Minibinder variants against an Ensifer antibiotic biosynthesis monooxygenase

The target is an antibiotic biosynthesis monooxygenase from Ensifer: MTAYNCVRFRVRPGQEERFEQLFRSAGRDFEGLRKMALSKSADGSYFSIAEWESLEAIAAARPMMKANLDTFRDTLLELSQDLGVTDPISGEAIFEMAR

The starting minibinder is: GPSPRTRDVRREVLAFARLAAPLSSGEDRQDVETIAQIVAKAPTAEKILPLFRTLVDILEGVAGDPEKLRNPRRRRALRRHVAKYRGVYERAAA

This is the structural model for those sequences.
Amino acid sequence: MTAYNCVRFRVRPGQEERFEQLFRSAGRDFEGLRKMALSKSADGSYFSIAEWESLEAIAAARPMMKANLDTFRDTLLELSQDLGVTDPISGEAIFEMAR
Amino acid sequence: GPSPRTRDVRREVLAFARLAAPLSSGEDRQDVETIAQIVAKAPTAEKILPLFRTLVDILEGVAGDPEKLRNPRRRRALRRHVAKYRGVYERAAA
């Protein structure tokens, strides 16, 4: 069943261009990944959103996704002690519509 | 219903997740909880075992890295659980 993984980041002032370039260049040849995007909100926060074939595909990709995070971790602000540098959320779709 | 092997492996993974989740934070806690959610509904041990392997591998990395888990008491507790459940995994996968 389709699943989504979303991650919010805050980027260190002056590191935005470097973060975006590193994020863009990270390898994402993951089995079951359908589409992903990085977006920047009006308050300067970033979020990624990815559509996957299943939660299992997300779980299987997590070690490589953590390695990708390490490549741009030093551009990120700590969000809190408990979160660290990422604020993730994921789950299975309970409704889908395509245009 | 599921075989005794499937029920036993599921029980072990869910027990490991229950111990590890409060010791983890951020994406690592999310991973633990997501794997537990999948395992709870998985139909066979063959479907559970790769997830069990992934959970053990992720948490071993967390337990060994002060950048991923800064609290030394949490790291020590998590390391003990990882050691136990790697053994459980290896026996189940044999």

Nothing here rests on measurement; every structure and outcome is predicted.

(1) Asp31→Glu + Ile38→Val + Lys41→Ser alters helix 2 of the starting binder, our first parent. Asp31 forms salt bridges with target Arg62 and Lys66, Ile38 rests against target Leu55 and Glu56, and Lys41 pairs with target Glu92. The predicted affinity trails the parent's. No reliable pose emerges, and the three mutations cannot be judged separately.

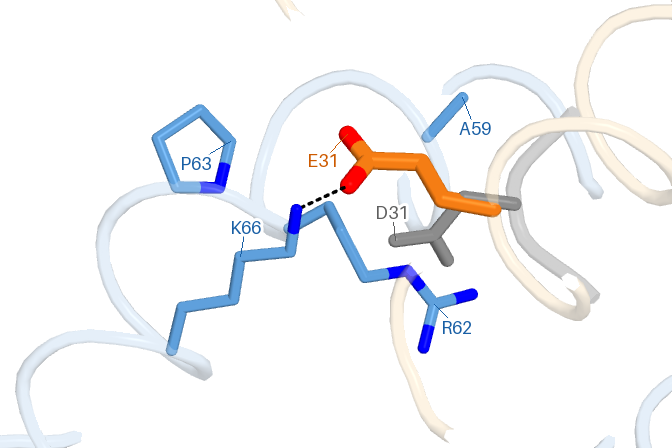
Asp31→Glu near target Arg62 and Lys66, with the old side chain gray, the new one orange and target residues blue. Here and below, any dashes link polar atoms that lie close in one sampled model; the discussion ignores those that don't recur across predictions.

(2) Asp28→Tyr replaces a helix 2 carboxylate that pairs with target Lys66. The result is a large gain in predicted binding, and this variant becomes the parent. The ring lies against Lys66, whose long aliphatic stem probably suits an aromatic partner. Binder Glu27 also switches its salt bridge from target Arg62 to Arg73 and loses a hydrogen bond to target Thr86, so the effect may extend beyond the ring.

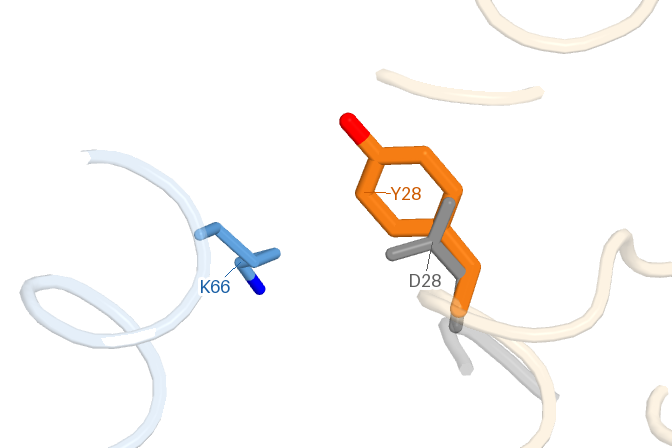
Asp28→Tyr beside target Lys66.

(3) Gly26→Phe + Gln30→Gly changes the early turns of helix 2. Gly26 makes a main-chain hydrogen bond with target Leu83; Gln30 hydrogen-bonds to target Asn5, Arg62 and Ser90 and lies against Pro88. Computed binding moves downward. Phe26 keeps the main-chain bond and contacts target Leu83 and Asp87, but Gly30 only grazes target Arg62, which loses its salt bridge to binder Asp31. Either mutation could be responsible.

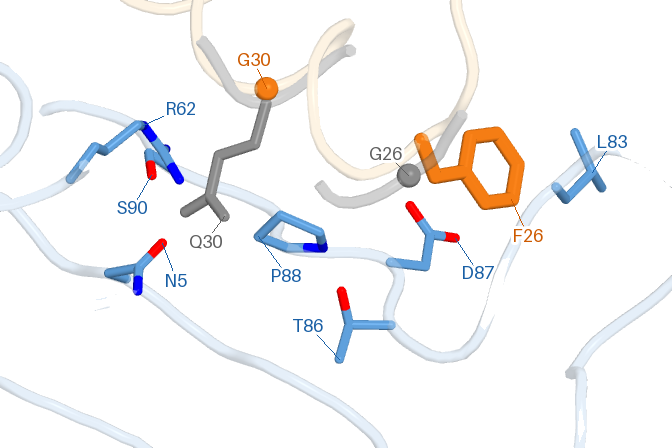
Gly26→Phe + Gln30→Gly among target Asn5, Arg62, Leu83, Asp87 and Pro88.

(4) Ser24→Arg lengthens a loop residue that just brushes target Asp82. The variant is predicted to bind less well than the parent. Arg24 settles against Asp82 and binder Ser25 gains a main-chain bond to it, but binder Arg74 loses its salt bridge there. The two arginines may be competing for one carboxylate.

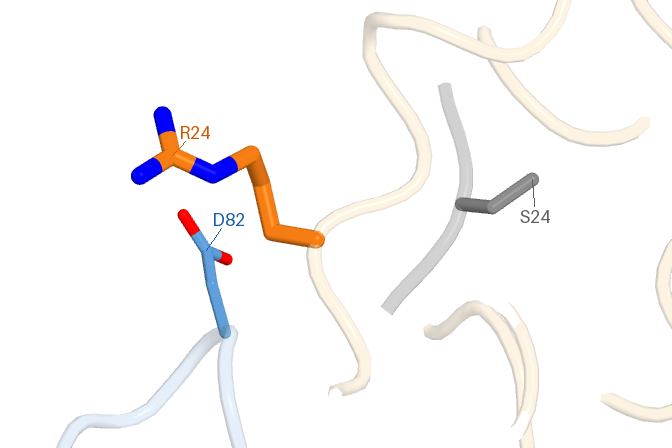
Ser24→Arg beside target Asp82, with the old binder superposed on the new pose.

(5) Gly26→Pro + Arg29→Asn + Lys41→Glu replaces the glycine bonded to target Leu83, an arginine lightly touching target Asp82 and Leu83, and the partner of target Glu92. The modelled effect on binding is strongly negative. There is no dependable pose to inspect, but proline lacks an amide hydrogen and Glu41 would face a like charge, both plausible penalties.

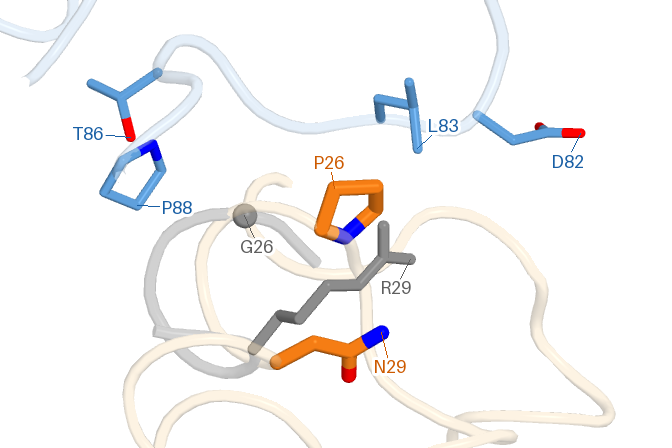
Gly26→Pro + Arg29→Asn near target Asp82, Leu83, Thr86 and Pro88.

(6) Ser25→Pro + Arg74→Lys changes a loop serine that skims target Asp82 and Leu83, and the helix 4 arginine paired with Asp82. The predicted affinity exceeds the parent's, and both mutations are carried forward. The contacts are essentially unchanged and do not explain the gain. Proline might stiffen the loop leading into helix 2, though neither mutation is tested alone.

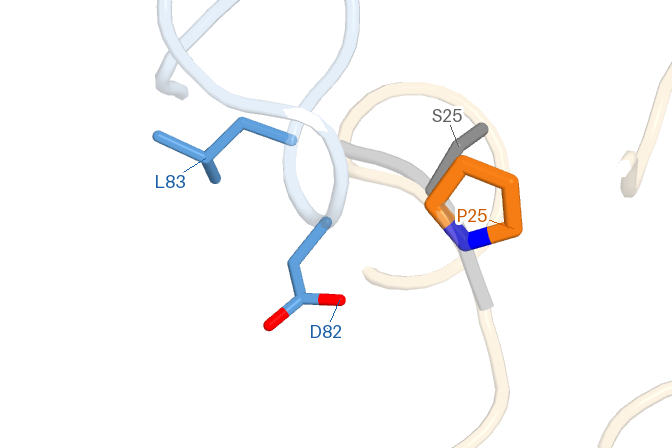
Ser25→Pro next to target Asp82 and Leu83.

(7) Tyr28→Gln removes the ring, which in this parent touches target Lys66 only lightly. The calculation gives a loss of binding relative to the parent. Gln28 finds no lasting contact. Since both aspartate and glutamine fare worse than tyrosine, a broad aromatic surface seems more useful here than a charge or an amide.

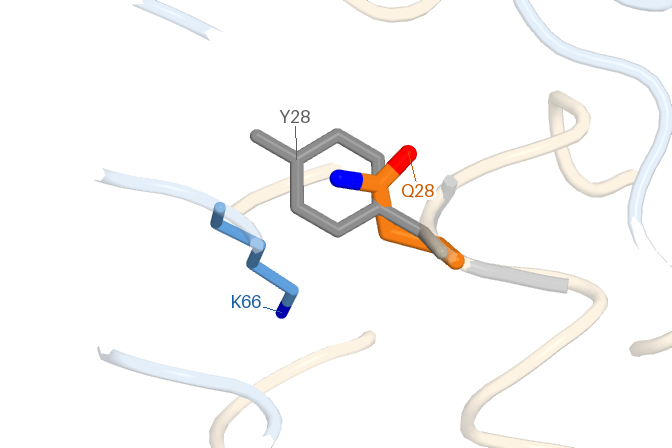
Tyr28→Gln beside target Lys66.

(8) Gln37→Lys + Ile38→Glu puts charges on two helix 2 residues that cover target Leu55. Gln37 also hydrogen-bonds to the backbone of target Ser90, and Ile38 contacts target Glu56. Predicted binding drops sharply. The complex cannot be modelled with confidence; I suspect the charges sit poorly against the leucine, and that Glu56 repels the new glutamate.

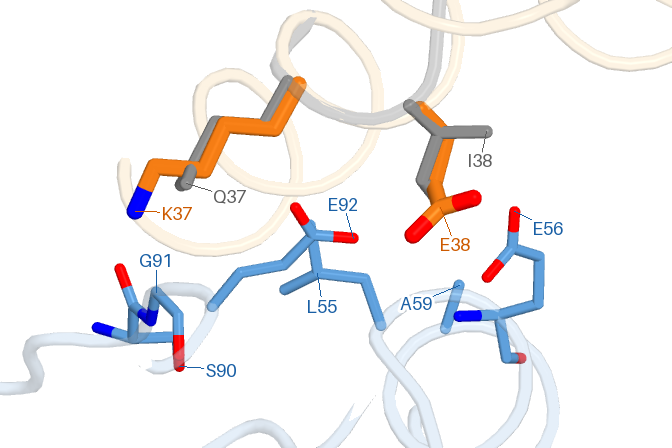
Gln37→Lys + Ile38→Glu superposed on the parent's pose, near target Leu55, Glu56 and Ser90.

(9) Glu27→Val + Gln30→Glu alters two well-connected positions. Glu27 lies against target Leu69 and pairs with Arg73, while Gln30 hydrogen-bonds to target Asn5, Arg62 and Ser90. The variant is expected to be a far worse binder than the parent. Its placement is uncertain, but valine cannot keep the salt bridge, and glutamate at position 30 may be costly to bury.

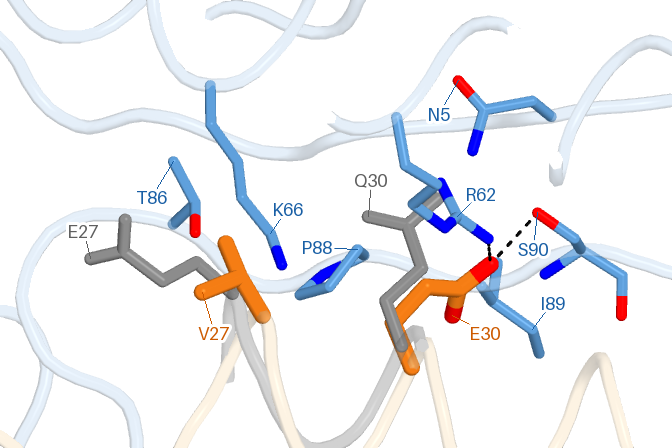
Glu27→Val + Gln30→Glu among target Asn5, Arg62, Lys66, Pro88 and Ser90.

(10) Thr34→Val exchanges a hydroxyl for a methyl where helix 2 meets target Ala59. The effect on predicted binding is positive, and the variant becomes the parent. Val34 keeps that contact and adds target Ile58, while binder Glu27 gains a backbone hydrogen bond with target Thr86. Valine has nearly the same shape as threonine, so the likely benefit is a better match to this nonpolar patch.

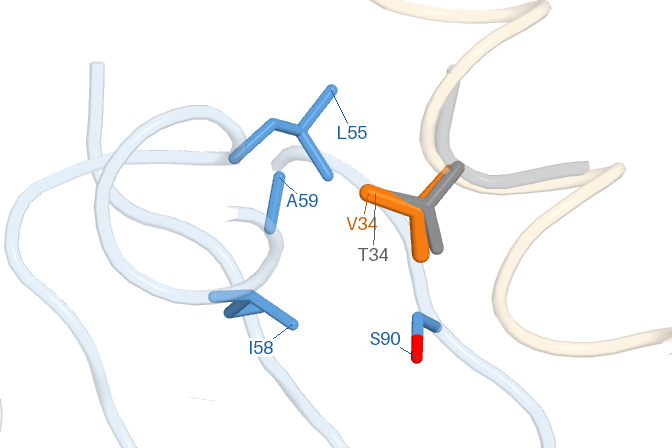
Thr34→Val with target Leu55, Ile58, Ala59 and Ser90.

(11) Gly26→Pro + Glu27→Lys + Asp31→Glu changes the glycine bonded to target Leu83, the partner of target Arg73, and the aspartate bridging target Arg62 and Lys66. The computed affinity falls far short of the parent's. Without a trustworthy pose, I can only suggest a constrained backbone, repulsion from Arg73 or a carboxylate that overreaches its partners.

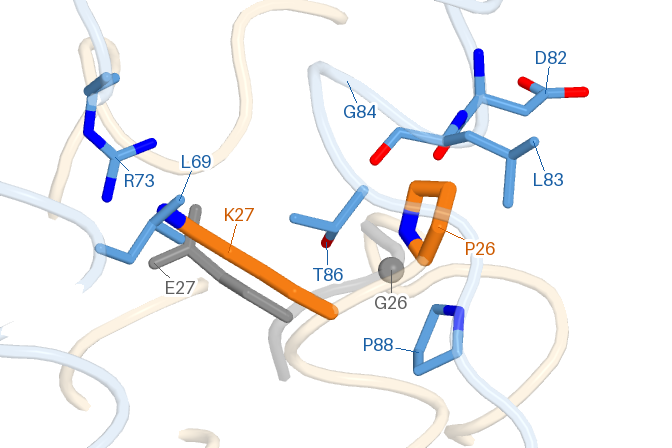
Gly26→Pro + Glu27→Lys superposed on the parent's pose, near target Leu69, Arg73 and Leu83.

(12) Gly26→Trp + Glu27→Lys again replaces the partners of target Leu83 and Arg73, this time leaving binder Asp31 alone. The result is a large loss of predicted binding. No convincing complex is obtained. Bulk beside the target loop and a reversed charge near Arg73 could each contribute.

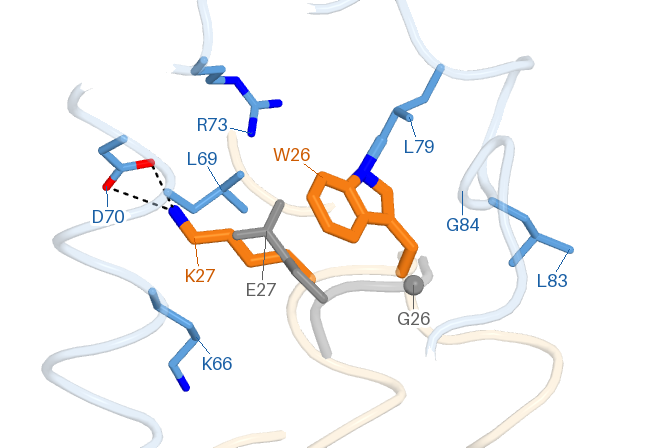
Gly26→Trp + Glu27→Lys near target Leu69, Asp70, Arg73 and Leu83.

(13) Glu27→Leu removes the charge from a residue that contacts target Leu69, pairs with Arg73 and makes backbone hydrogen bonds with Arg62 and Thr86. Modelled binding goes down. Leu27 fits against target Lys66 and Leu69 and keeps the Arg62 bond, but the salt bridge and the Thr86 bond disappear. Nonpolar packing apparently does not repay those losses.

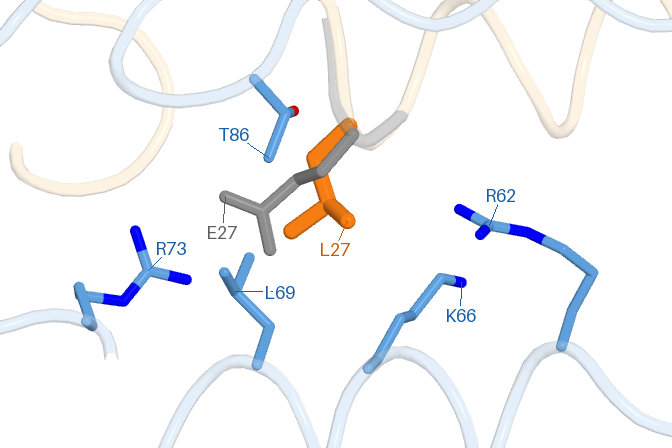
Glu27→Leu among target Arg62, Lys66, Leu69, Arg73 and Thr86.

(14) Gln30→Met + Glu33→Asp + Gln37→Leu runs along helix 2. In this parent Gln30 hydrogen-bonds to target Asn5 and Arg62 and contacts Pro88, Glu33 has no stable partner, and Gln37 meets target Leu55 and the Ser90 backbone. The variant is predicted to bind better, and all three mutations are kept. Met30 nestles among target Asn5, Arg62, Met65 and Pro88, Leu37 stays on target Leu55, and Asp33 remains unengaged. Trading hydrogen bonds for nonpolar packing probably helps, although no single mutation can be credited.

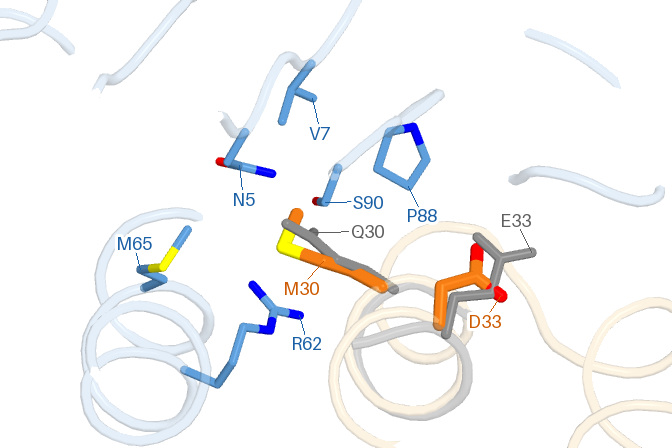
Gln30→Met + Glu33→Asp with target Asn5, Arg62, Met65 and Pro88.

(15) Gly26→Met + Asp31→Ser adds a side chain next to target Leu83 and removes the carboxylate shared by target Arg62 and Lys66. The expected effect on binding is strongly negative. The binder cannot be placed reliably. Serine cannot form those salt bridges, but losing the glycine may matter as much.

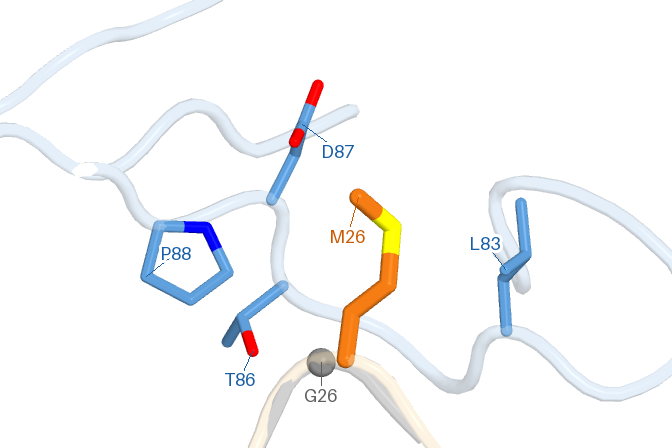
Gly26→Met near target Leu83, Thr86, Asp87 and Pro88.

(16) Gly26→Leu changes only the glycine bonded to the main chain of target Leu83. The variant is predicted to be a much poorer binder than the parent. Leu26 keeps the bond and contacts target Leu83 and Asp87, but binder Glu27 loses target Lys66 and Thr86, and binder Met30 loses target Met65. The side chain may nudge helix 2 out of position. Size alone is an incomplete explanation, since the Phe26 variant, which also carries Gly30, loses less against its own parent.

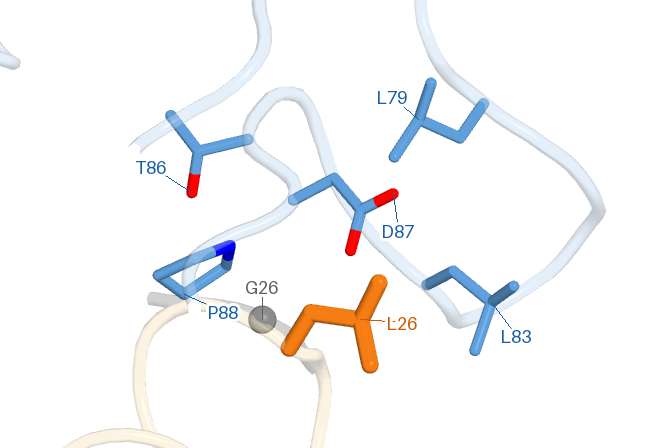
Gly26→Leu near target Leu79, Leu83, Thr86 and Asp87.

The best design is variant 14, which is predicted to bind far better than the start and has a confidently modelled interface. It carries Ser25→Pro + Asp28→Tyr + Gln30→Met + Glu33→Asp + Thr34→Val + Gln37→Leu + Arg74→Lys.

Its sequence is: GPSPRTRDVRREVLAFARLAAPLSPGEYRMDVDVIALIVAKAPTAEKILPLFRTLVDILEGVAGDPEKLRNPRKRRALRRHVAKYRGVYERAAA

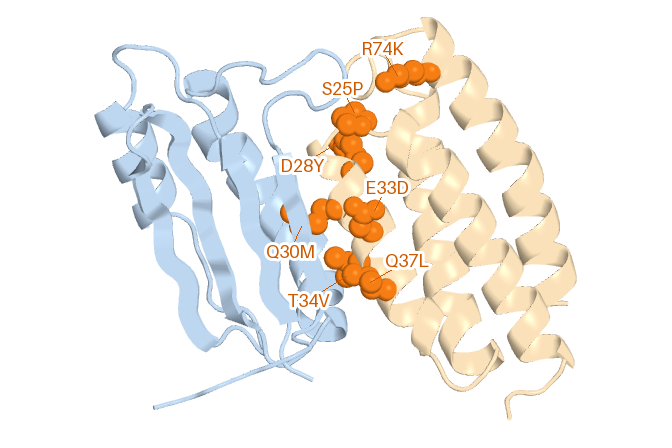
The final complex, with the target pale blue, the binder pale orange and side chains that differ from the start as orange spheres.

The predictions favor an interface carried by binder helix 2. They prefer glycine at 26, against the target's Leu83 loop, followed by glutamate at 27 for target Arg73 and tyrosine at 28 against target Lys66. Aspartate at 31 bridges target Arg62 and Lys66, though it is never varied alone. Nonpolar side chains suit the adjoining surface: methionine at 30 by target Met65 and Pro88, valine at 34 on target Ile58 and Ala59, and leucine at 37 and isoleucine at 38 over target Leu55. Of these four, only the valine is tested by itself. Around the edge, binder Arg29, Lys41, Arg70 and Lys74 pair with target Asp87, Glu92, Glu78 and Asp82, respectively.

The predictions argue against replacing binder Gly26, removing the charge at 27, putting aspartate or glutamine at 28, or adding arginine at 24. On the less direct evidence of combined mutations, they also disfavor changing binder Asp31 or placing charges at 30, 37 and 38.